Client: How does a binder grip a surface where acidic side chains lie among hydrophobic ones, with arginines close by? That is the problem at this site on a DUF1828 domain-containing protein from Barnesiella.

The target is: MRTLKQVIIESNDDIELWSSITVWEGPRHELAIQLEFIDHDDHTRDHKITATLDRGEATLLADRLGIAPEAIPQTLFDRYGDTSNTSVPSGVEALFEEILNFILDHGARYRLIRE

The starting nanobody is: QVQLQESGGGLVAAGGSLRLSCAASGNTSSINRMGWYRQAPGKERELVASISTAGYTNYADSVKGRFTISRDNAKNTVYLAMASLKPEDTAVYYCAARGSVFSYGDYVFGPSYDYWGQGTQVTVSS

The two are predicted to dock like this:
């Protein structure tokens, strides 16, 4: 049983604004993809958005990708981990939405929760 | 409300090329992703290609290397350049669009796109 977080990307081109995408497998084999945003000048703007695929949906996604479910975090890192277009928080947010679109385009569903 | 209008379909010989266009109108600022689906007679509708406002693309394996999707964000228009066409590419091609995930609160998202065009026929003859 194990939660191993994979950082897909984090912003590095802005001192005040920071954003990151992490992916992990939960203890019940769910897949979680999380966007975090921090505004060091105004922490009332900090937030997290988490998309969760339950075990069944993560298995469906893995089958569509031709991989084992536990390989999904590394597969997403390999596909999207290039920082050349995501050095600012808005680019990280666009990549988060793209990862979610990729999941939907492969026929899986997710639940979105904002914090 | 968003409206999608396809154009550029038609009859073409095998090995030939076509370029499809899809123009979006209405509340287009809510759209993040646009793409093309196709449906051959008796078959399920399948994704051909999609592209986000940020330029991220996705292609079906059967069209990789032959089809190219592109987008003009200023015109809210996507294009599908189809080359090396085969008879099995014959289908009705539908434009589709999906809104931004950031426009929703807590929600369960499924694979269906939010908006669909009426379709344009592509026929590839032997």
């Amino acid at each position: 049983m194990r939660t191993l977080k994979q950082v897909i990307i984090e912003s590095n081109d802005d001192i005040e604004l920071w954003s990151s995408i992490t992916v992990w497998e939960g203890p019940r084999h769910e897949l979680a993809i999380q966007l975090e945003f921090i505004d060091h000048d105004d922490h009332t703007r900090d937030h997290k958005i988490t998309a969760t695929l339950d075990r069944g949906e993560a298995t469906l996604l893995a089958d569509r990708l031709g991989i084992a479910p536990e390989a999904i975090p590394q597969t997403l890192f390999d596909r999207y981990g290039d920082t050349s277009n995501t050095s600012v928080p808005s680019g990280v947010e666009a990549l988060f939405e793209e990862i979610l679109n990729f999941i939907l385009d492969h026929g899986a569903r997710y639940r979105l929760i904002r914090e | 409300q968003v409206q999608l209008q396809e154009s550029g379909g038609g009859l073409v010989a095998a090995g030939g090329s076509l370029r499809l266009s899809c123009a979006a109108s209405g509340n287009t600022s809510s759209i993040n992703r646009m793409g093309w689906y196709r449906q051959a007679p008796g078959k399920e509708r399948e994704l051909v290609a999609s592209i986000s406002t940020a330029g991220y693309t996705n292609y079906a394996d059967s069209v990789k290397g032959r089809f190219t999707i592109s987008r003009d964000n200023a015109k809210n228009t996507v294009y599908l350049a189809m080359a090396s066409l085969k008879p099995e590419d014959t289908a009705v091609y539908y434009c589709a669009a999906r809104g931004s995930v950031f426009s929703y609160g807590d929600y369960v998202f499924g694979p269906s796109y939010d908006y669909w065009g009426q379709g344009t026929q592509v026929t590839v003859s032997s």

Consultant: It has to cover the hydrophobic groups without burying charges that lack partners. Every structure here, and every verdict that binding rises, falls or holds, is computed rather than measured. Numbering runs sequentially along each chain, with no antibody scheme, and mutations are always in the binder.

Client: Does the first round, V101H with P111Q in CDR3, make the binder stick better?

Consultant: No, predicted binding is worse. Binder Val101 lies against target Glu97 and Leu100, and binder Pro111 against target Gly107. Neither polar replacement keeps a steady contact, and the pose shifts. Either could be responsible, and the starting design remains the running best.

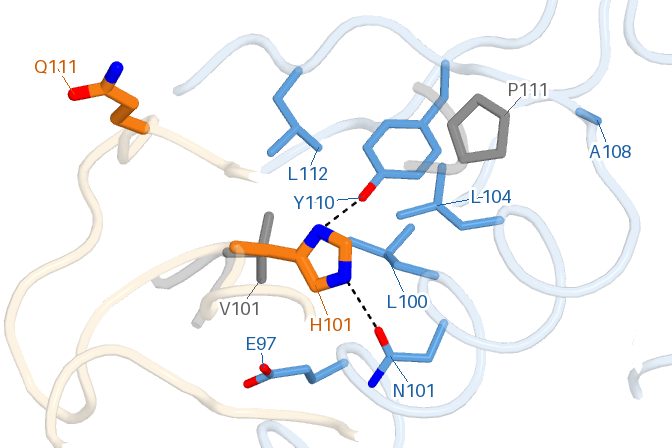
V101H and P111Q with target Glu97, Leu100 and Leu104, showing old side chains in gray, new ones in orange and target residues in blue. In every panel, a dashed line is a polar contact in that particular model; the text counts only contacts that most of the models share.

Client: Following N32Y in CDR1, how does the binder compare with the running best?

Consultant: It is predicted to bind comparably. Asparagine hydrogen-bonds to target Glu97 and Asn101, while tyrosine still touches Glu97 but bonds to Glu98. That looks like an even trade, and it is not kept.

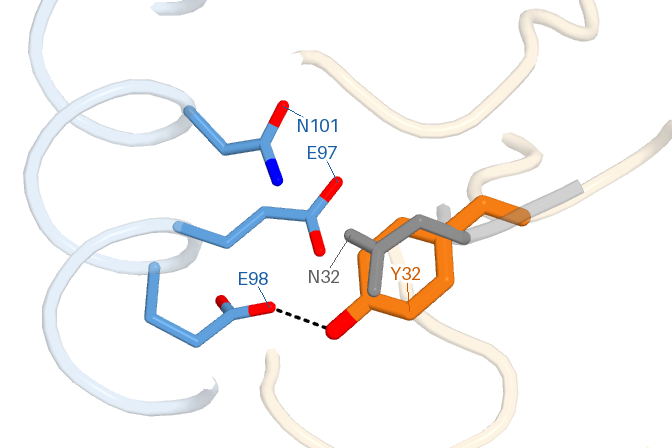
N32Y with target Glu97, Glu98 and Asn101.

Client: Is V108E in CDR3 bad news for binding?

Consultant: Neither good nor bad, by prediction. Both side chains rest against target Arg111, and the glutamate forms no salt bridge despite the opposite charge. Valine stays.

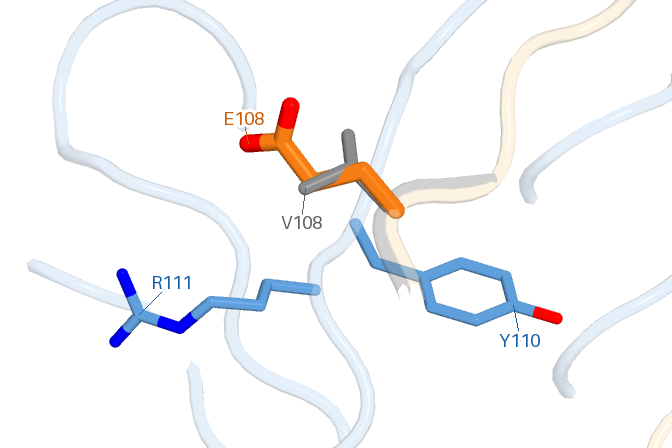
V108E with target Tyr110 and Arg111.

Client: Does G110D in CDR3 improve the grip?

Consultant: No, computed binding stays roughly where it was. Glycine and aspartate both only graze target Leu104 and Arg109, so the added acid seems to find little to do. Glycine stays.

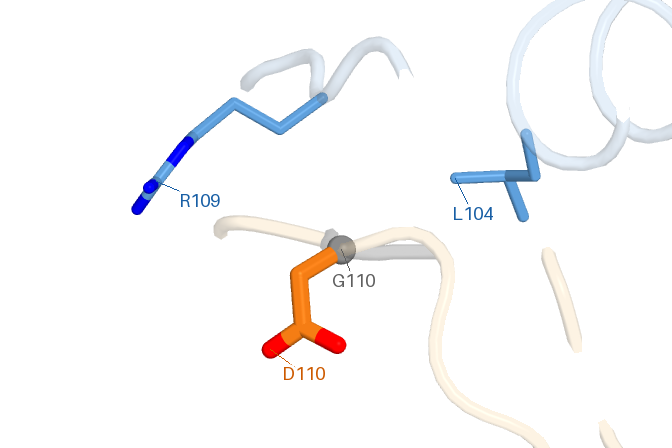
G110D with target Leu104 and Arg109.

Client: How does the binder compare after Y104L and F109R, both in CDR3?

Consultant: It is predicted to bind better, and becomes the running best. Binder position 104 loses a backbone hydrogen bond to target Arg114. Binder Phe109 contacts target Leu104, Tyr110 and Leu112, whereas the new arginine lies against target Arg109, a like charge. Elsewhere, binder Tyr37 gains a hydrogen bond to target Asp105, and binder Asn58 meets target Phe102. These contacts do not readily explain the gain, and neither mutation can take the credit alone.

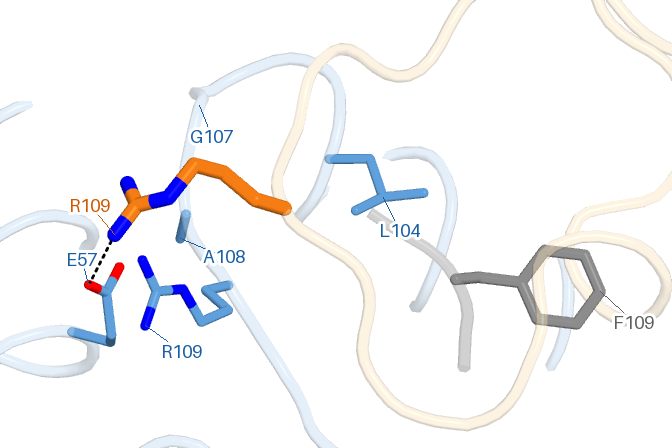
F109R with target Glu57, Leu104 and Arg109, the old binder laid onto the new pose.

Client: Is R33S in CDR1 bad news?

Consultant: No, the prediction is good news, and it is carried forward. Arginine forms salt bridges with target Glu98 and Asp105, while serine hardly reaches the target. Binder Asn32 and Ser52, however, gain hydrogen bonds to target Asn101 and Glu98, respectively. A short side chain may let its neighbours settle closer.

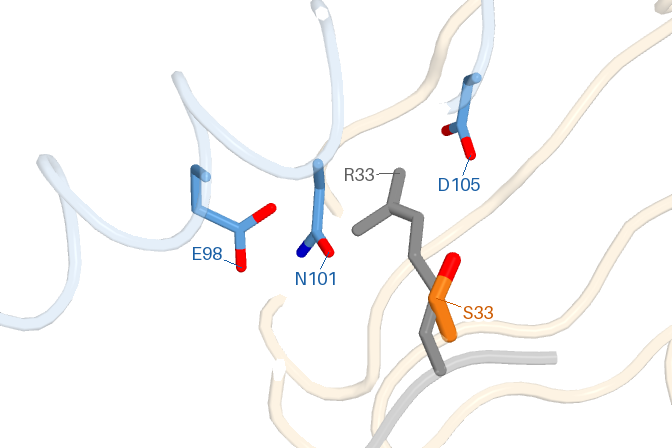
R33S with target Glu98, Asn101 and Asp105.

Client: Do T57I in CDR2 and R98K in CDR3 make it stick better?

Consultant: No, predicted binding is far worse. Isoleucine loses the backbone hydrogen bond from binder Thr57 to target Arg79. Lysine keeps the arginine's links to target Asn101 and Asp105, though its single amino group offers fewer bonding geometries. Binder Asn58 also leaves target Phe102. This round cannot divide the blame.

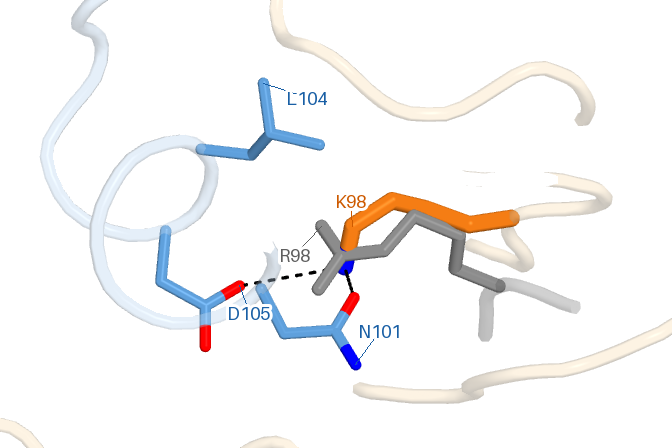
R98K with target Asn101, Leu104 and Asp105.

Client: Following S33K, how does it compare with the running best?

Consultant: It is expected to bind worse. Lysine restores the salt bridges to target Glu98 and Asp105, but binder Ser52 loses its bond to that glutamate. Serine beats both long, positive side chains here, suggesting that crowding or shedding water costs more than the bridges repay.

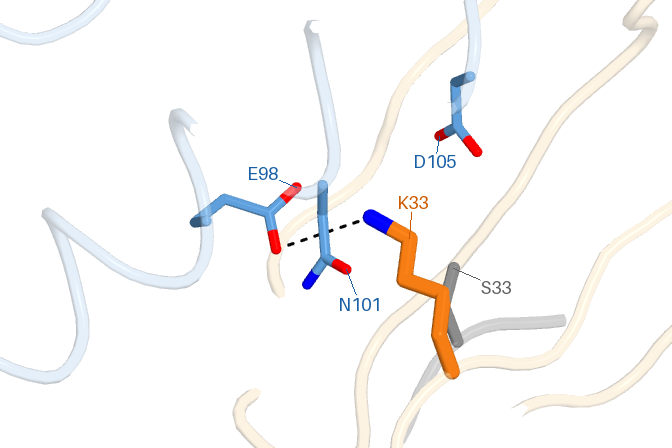
S33K with target Glu98, Asn101 and Asp105.

Client: Is V101W with R109S bad news?

Consultant: Yes, predicted binding falls sharply. Tryptophan keeps the valine's backbone bond to target Glu97 and reaches Ile49, Phe96 and Leu112, but the pose shifts and binder Phe102 loses target Phe96. Serine gives up the contact with target Arg109. The large ring may displace its neighbour, though its effect is not isolated.

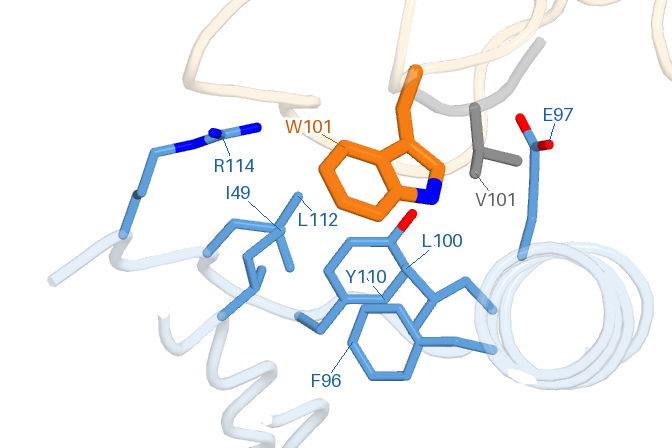
V101W with target Ile49, Phe96, Glu97 and Leu112.

Client: Does V101I alone strengthen binding?

Consultant: No, modelled binding is about level. Isoleucine keeps the bond to target Glu97 and trades Asn101 and Leu104 for Phe96 and Leu112, while binder Phe102 again loses target Phe96. One extra carbon seems tolerable, but valine stays.

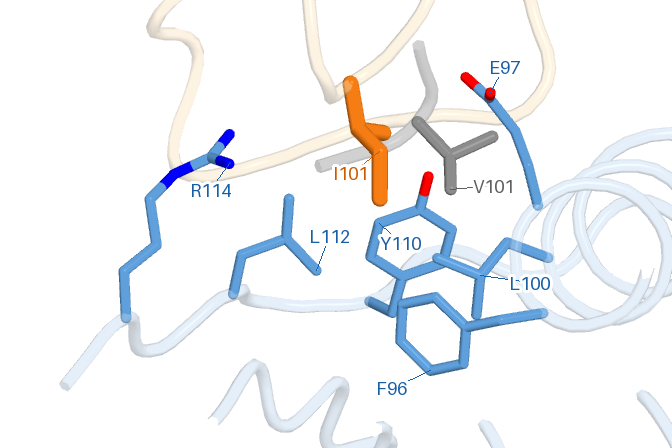
V101I with target Phe96, Glu97, Leu100 and Leu112, the old binder laid onto the new pose.

Client: Where does N58D in CDR2 leave the binder against the running best?

Consultant: It binds worse in the prediction. Asparagine hydrogen-bonds to target Arg79 and Asp105, and aspartate exchanges both for His106. An amide can donate and accept hydrogen bonds, which probably suits those oppositely charged partners, whereas a carboxylate would repel the target's aspartate.

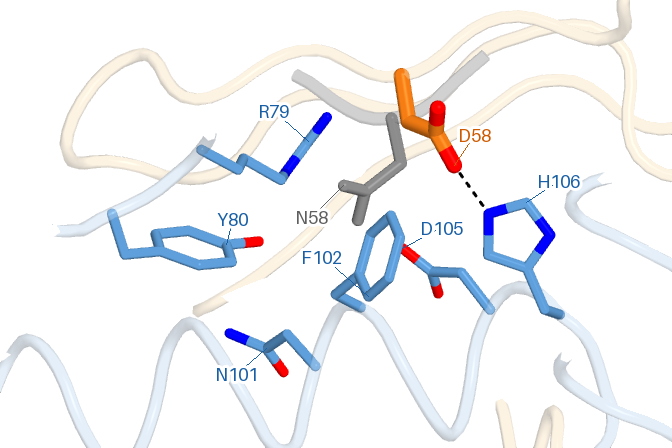
N58D with target Arg79, Phe102, Asp105 and His106.

Client: Is S50R in CDR2 bad news?

Consultant: No, predicted binding improves, giving a new running best. Serine hydrogen-bonds to target Asp105, while arginine forms salt bridges with both Glu98 and Asp105 and rests against Asn101. Some polar contacts elsewhere are lost. These are the same acids that binder position 33 can reach, so where the positive charge comes from appears to matter.

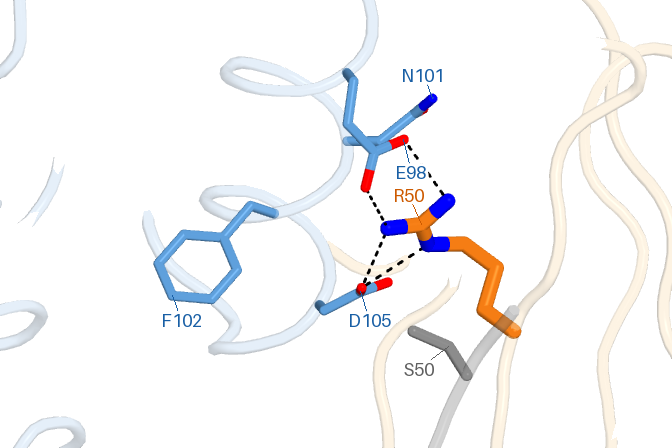
S50R with target Glu98, Asn101 and Asp105.

Client: Do the reversions R50S and R109F make it stick better?

Consultant: No, computed binding is much worse. Serine replaces the salt bridges with a hydrogen bond to target Asp105. Phenylalanine loses the bridge that binder Arg109 makes to target Glu57 in the running best, and takes over backbone pairing with target Tyr110 from binder Val108. Undoing S50R probably explains part of the drop, and the altered pairing may add to it.

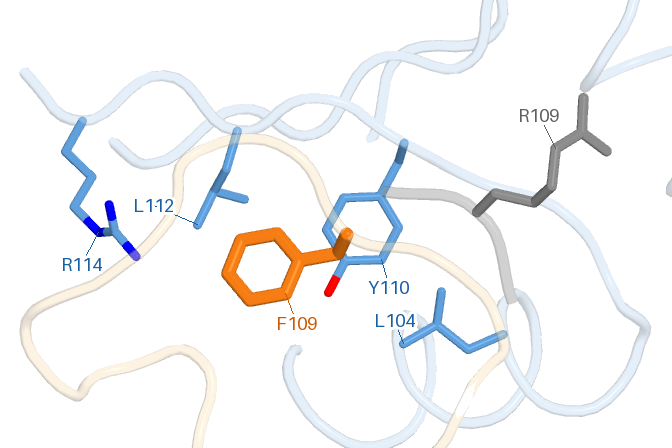
R109F with target Tyr110 and Leu112, the old binder laid onto the new pose.

Client: How does the binder compare following R109G alone?

Consultant: It is predicted to bind comparably. Glycine loses the salt bridge to target Glu57 but also removes a positive charge beside target Arg109, and these effects may cancel. The arginine stays, although it appears dispensable.

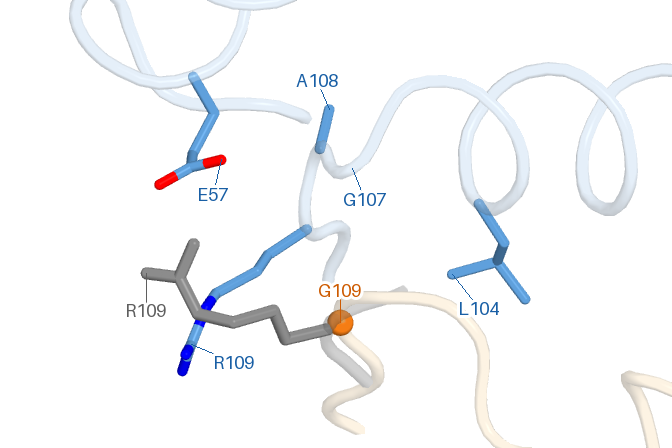
R109G with target Glu57, Ala108 and Arg109.

Client: Are Y56N in CDR2 and L104E in CDR3 bad news?

Consultant: Yes, expected binding weakens. Tyrosine covers target Leu95 and Glu98, while the smaller asparagine reaches only Glu98, and binder Thr57 loses its bond to target Arg79. Binder position 104 only skims the target either way. Lost hydrophobic cover is a plausible cause, but the added acid could also count.

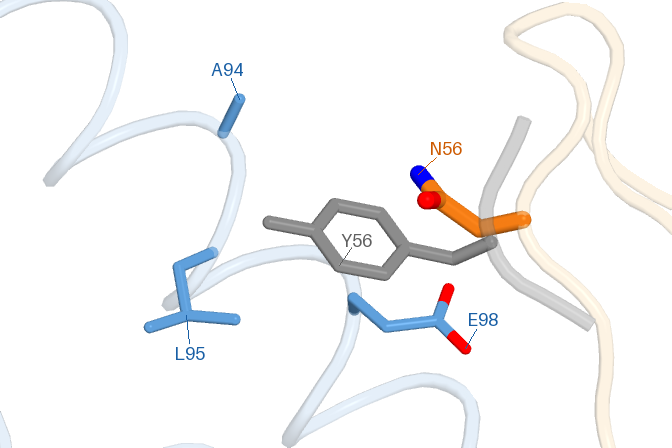
Y56N with target Ala94, Leu95 and Glu98.

Client: Does P111L improve the grip?

Consultant: No, it worsens predicted binding. Neither residue makes much contact, yet the pose shifts and binder Thr57 and Asn58 lose their bonds to target Arg79. Proline's rigid ring may hold CDR3 in shape, which would also fit the shift in the round containing P111Q.

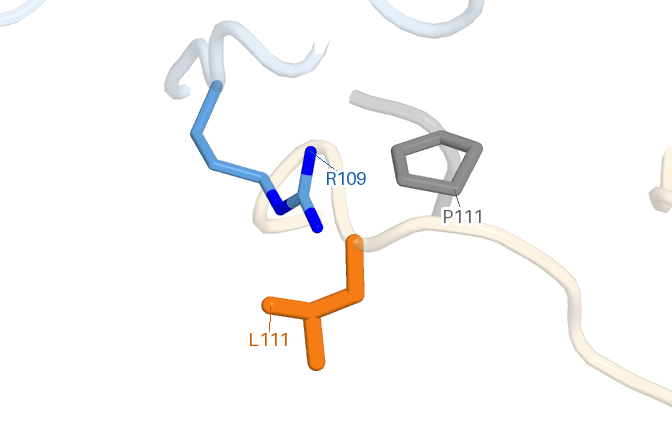
P111L with target Arg109, the old binder laid onto the new pose.

Client: After Y107N in CDR3, how does it compare?

Consultant: Computed binding is similar. Asparagine keeps the hydrogen bond to target Arg109 but loses the ring's packing against target Arg109 and Arg111. That packing seems to add little, though tyrosine stays.

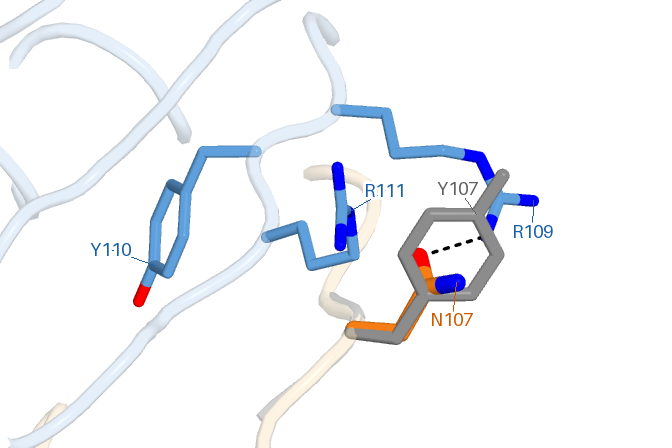
Y107N with target Arg109, Tyr110 and Arg111.

Client: Is Y107G with G110L bad news?

Consultant: Yes, the predicted loss is large. Binder position 107 loses its hold on the target's arginines. Binder Gly110 pairs with the backbone of target Ala108, whereas the leucine lands on target Ile49, Phe96 and Leu100 in a different pose. Since separate changes to asparagine at 107 and aspartate at 110 are tolerated, added flexibility, hydrophobic bulk or both may be rearranging the loop.

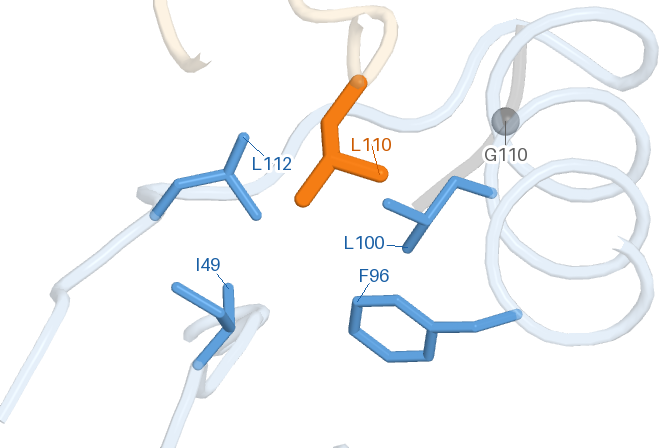
G110L with target Ile49, Phe96 and Leu100, the old binder laid onto the new pose.

Client: Which design is best overall?

Consultant: The one carrying R33S, S50R, Y104L and F109R. It is predicted to bind far better than the start, with a confidently modelled interface.

Its sequence is: QVQLQESGGGLVAAGGSLRLSCAASGNTSSINSMGWYRQAPGKERELVARISTAGYTNYADSVKGRFTISRDNAKNTVYLAMASLKPEDTAVYYCAARGSVFSLGDYVRGPSYDYWGQGTQVTVSS

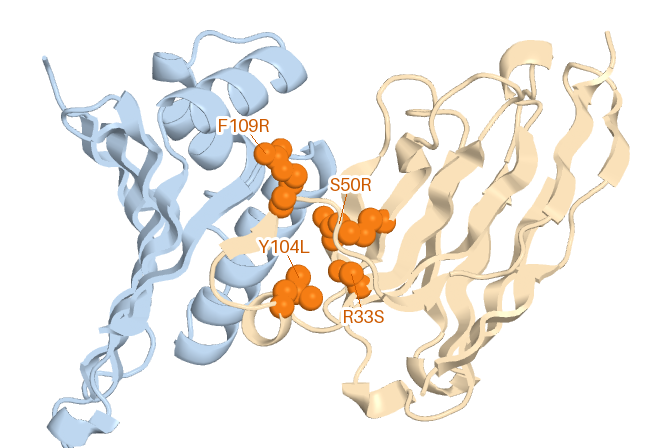
The whole final complex, with the target pale blue, the binder pale orange and side chains that differ from the start as orange spheres.

Client: What does this target want from a binder?

Consultant: Along the target's acidic helix, the predictions favor binder Arg50 bridging target Glu98 and Asp105, with a small residue at binder position 33. They favor an amide at binder 58 between target Arg79 and Asp105. Binder Tyr56, Thr57 and Arg98 look worth keeping, though that evidence comes from paired mutations.

For the hydrophobic patch, they favor valine or isoleucine at binder 101 against target Leu100, beside binder Phe102, which covers target Ile49 and Phe96 in the best design. Further along, CDR3 pairs with the backbone of target Ala108, Tyr110 and Leu112. There is some latitude in side chains there, but proline is preferred at binder 111.

On the binder, the predictions argue against long positive side chains at 33 and aspartate at 58 and, less certainly, against large rings at 101, phenylalanine at 109, and glycine at 107 combined with leucine at 110.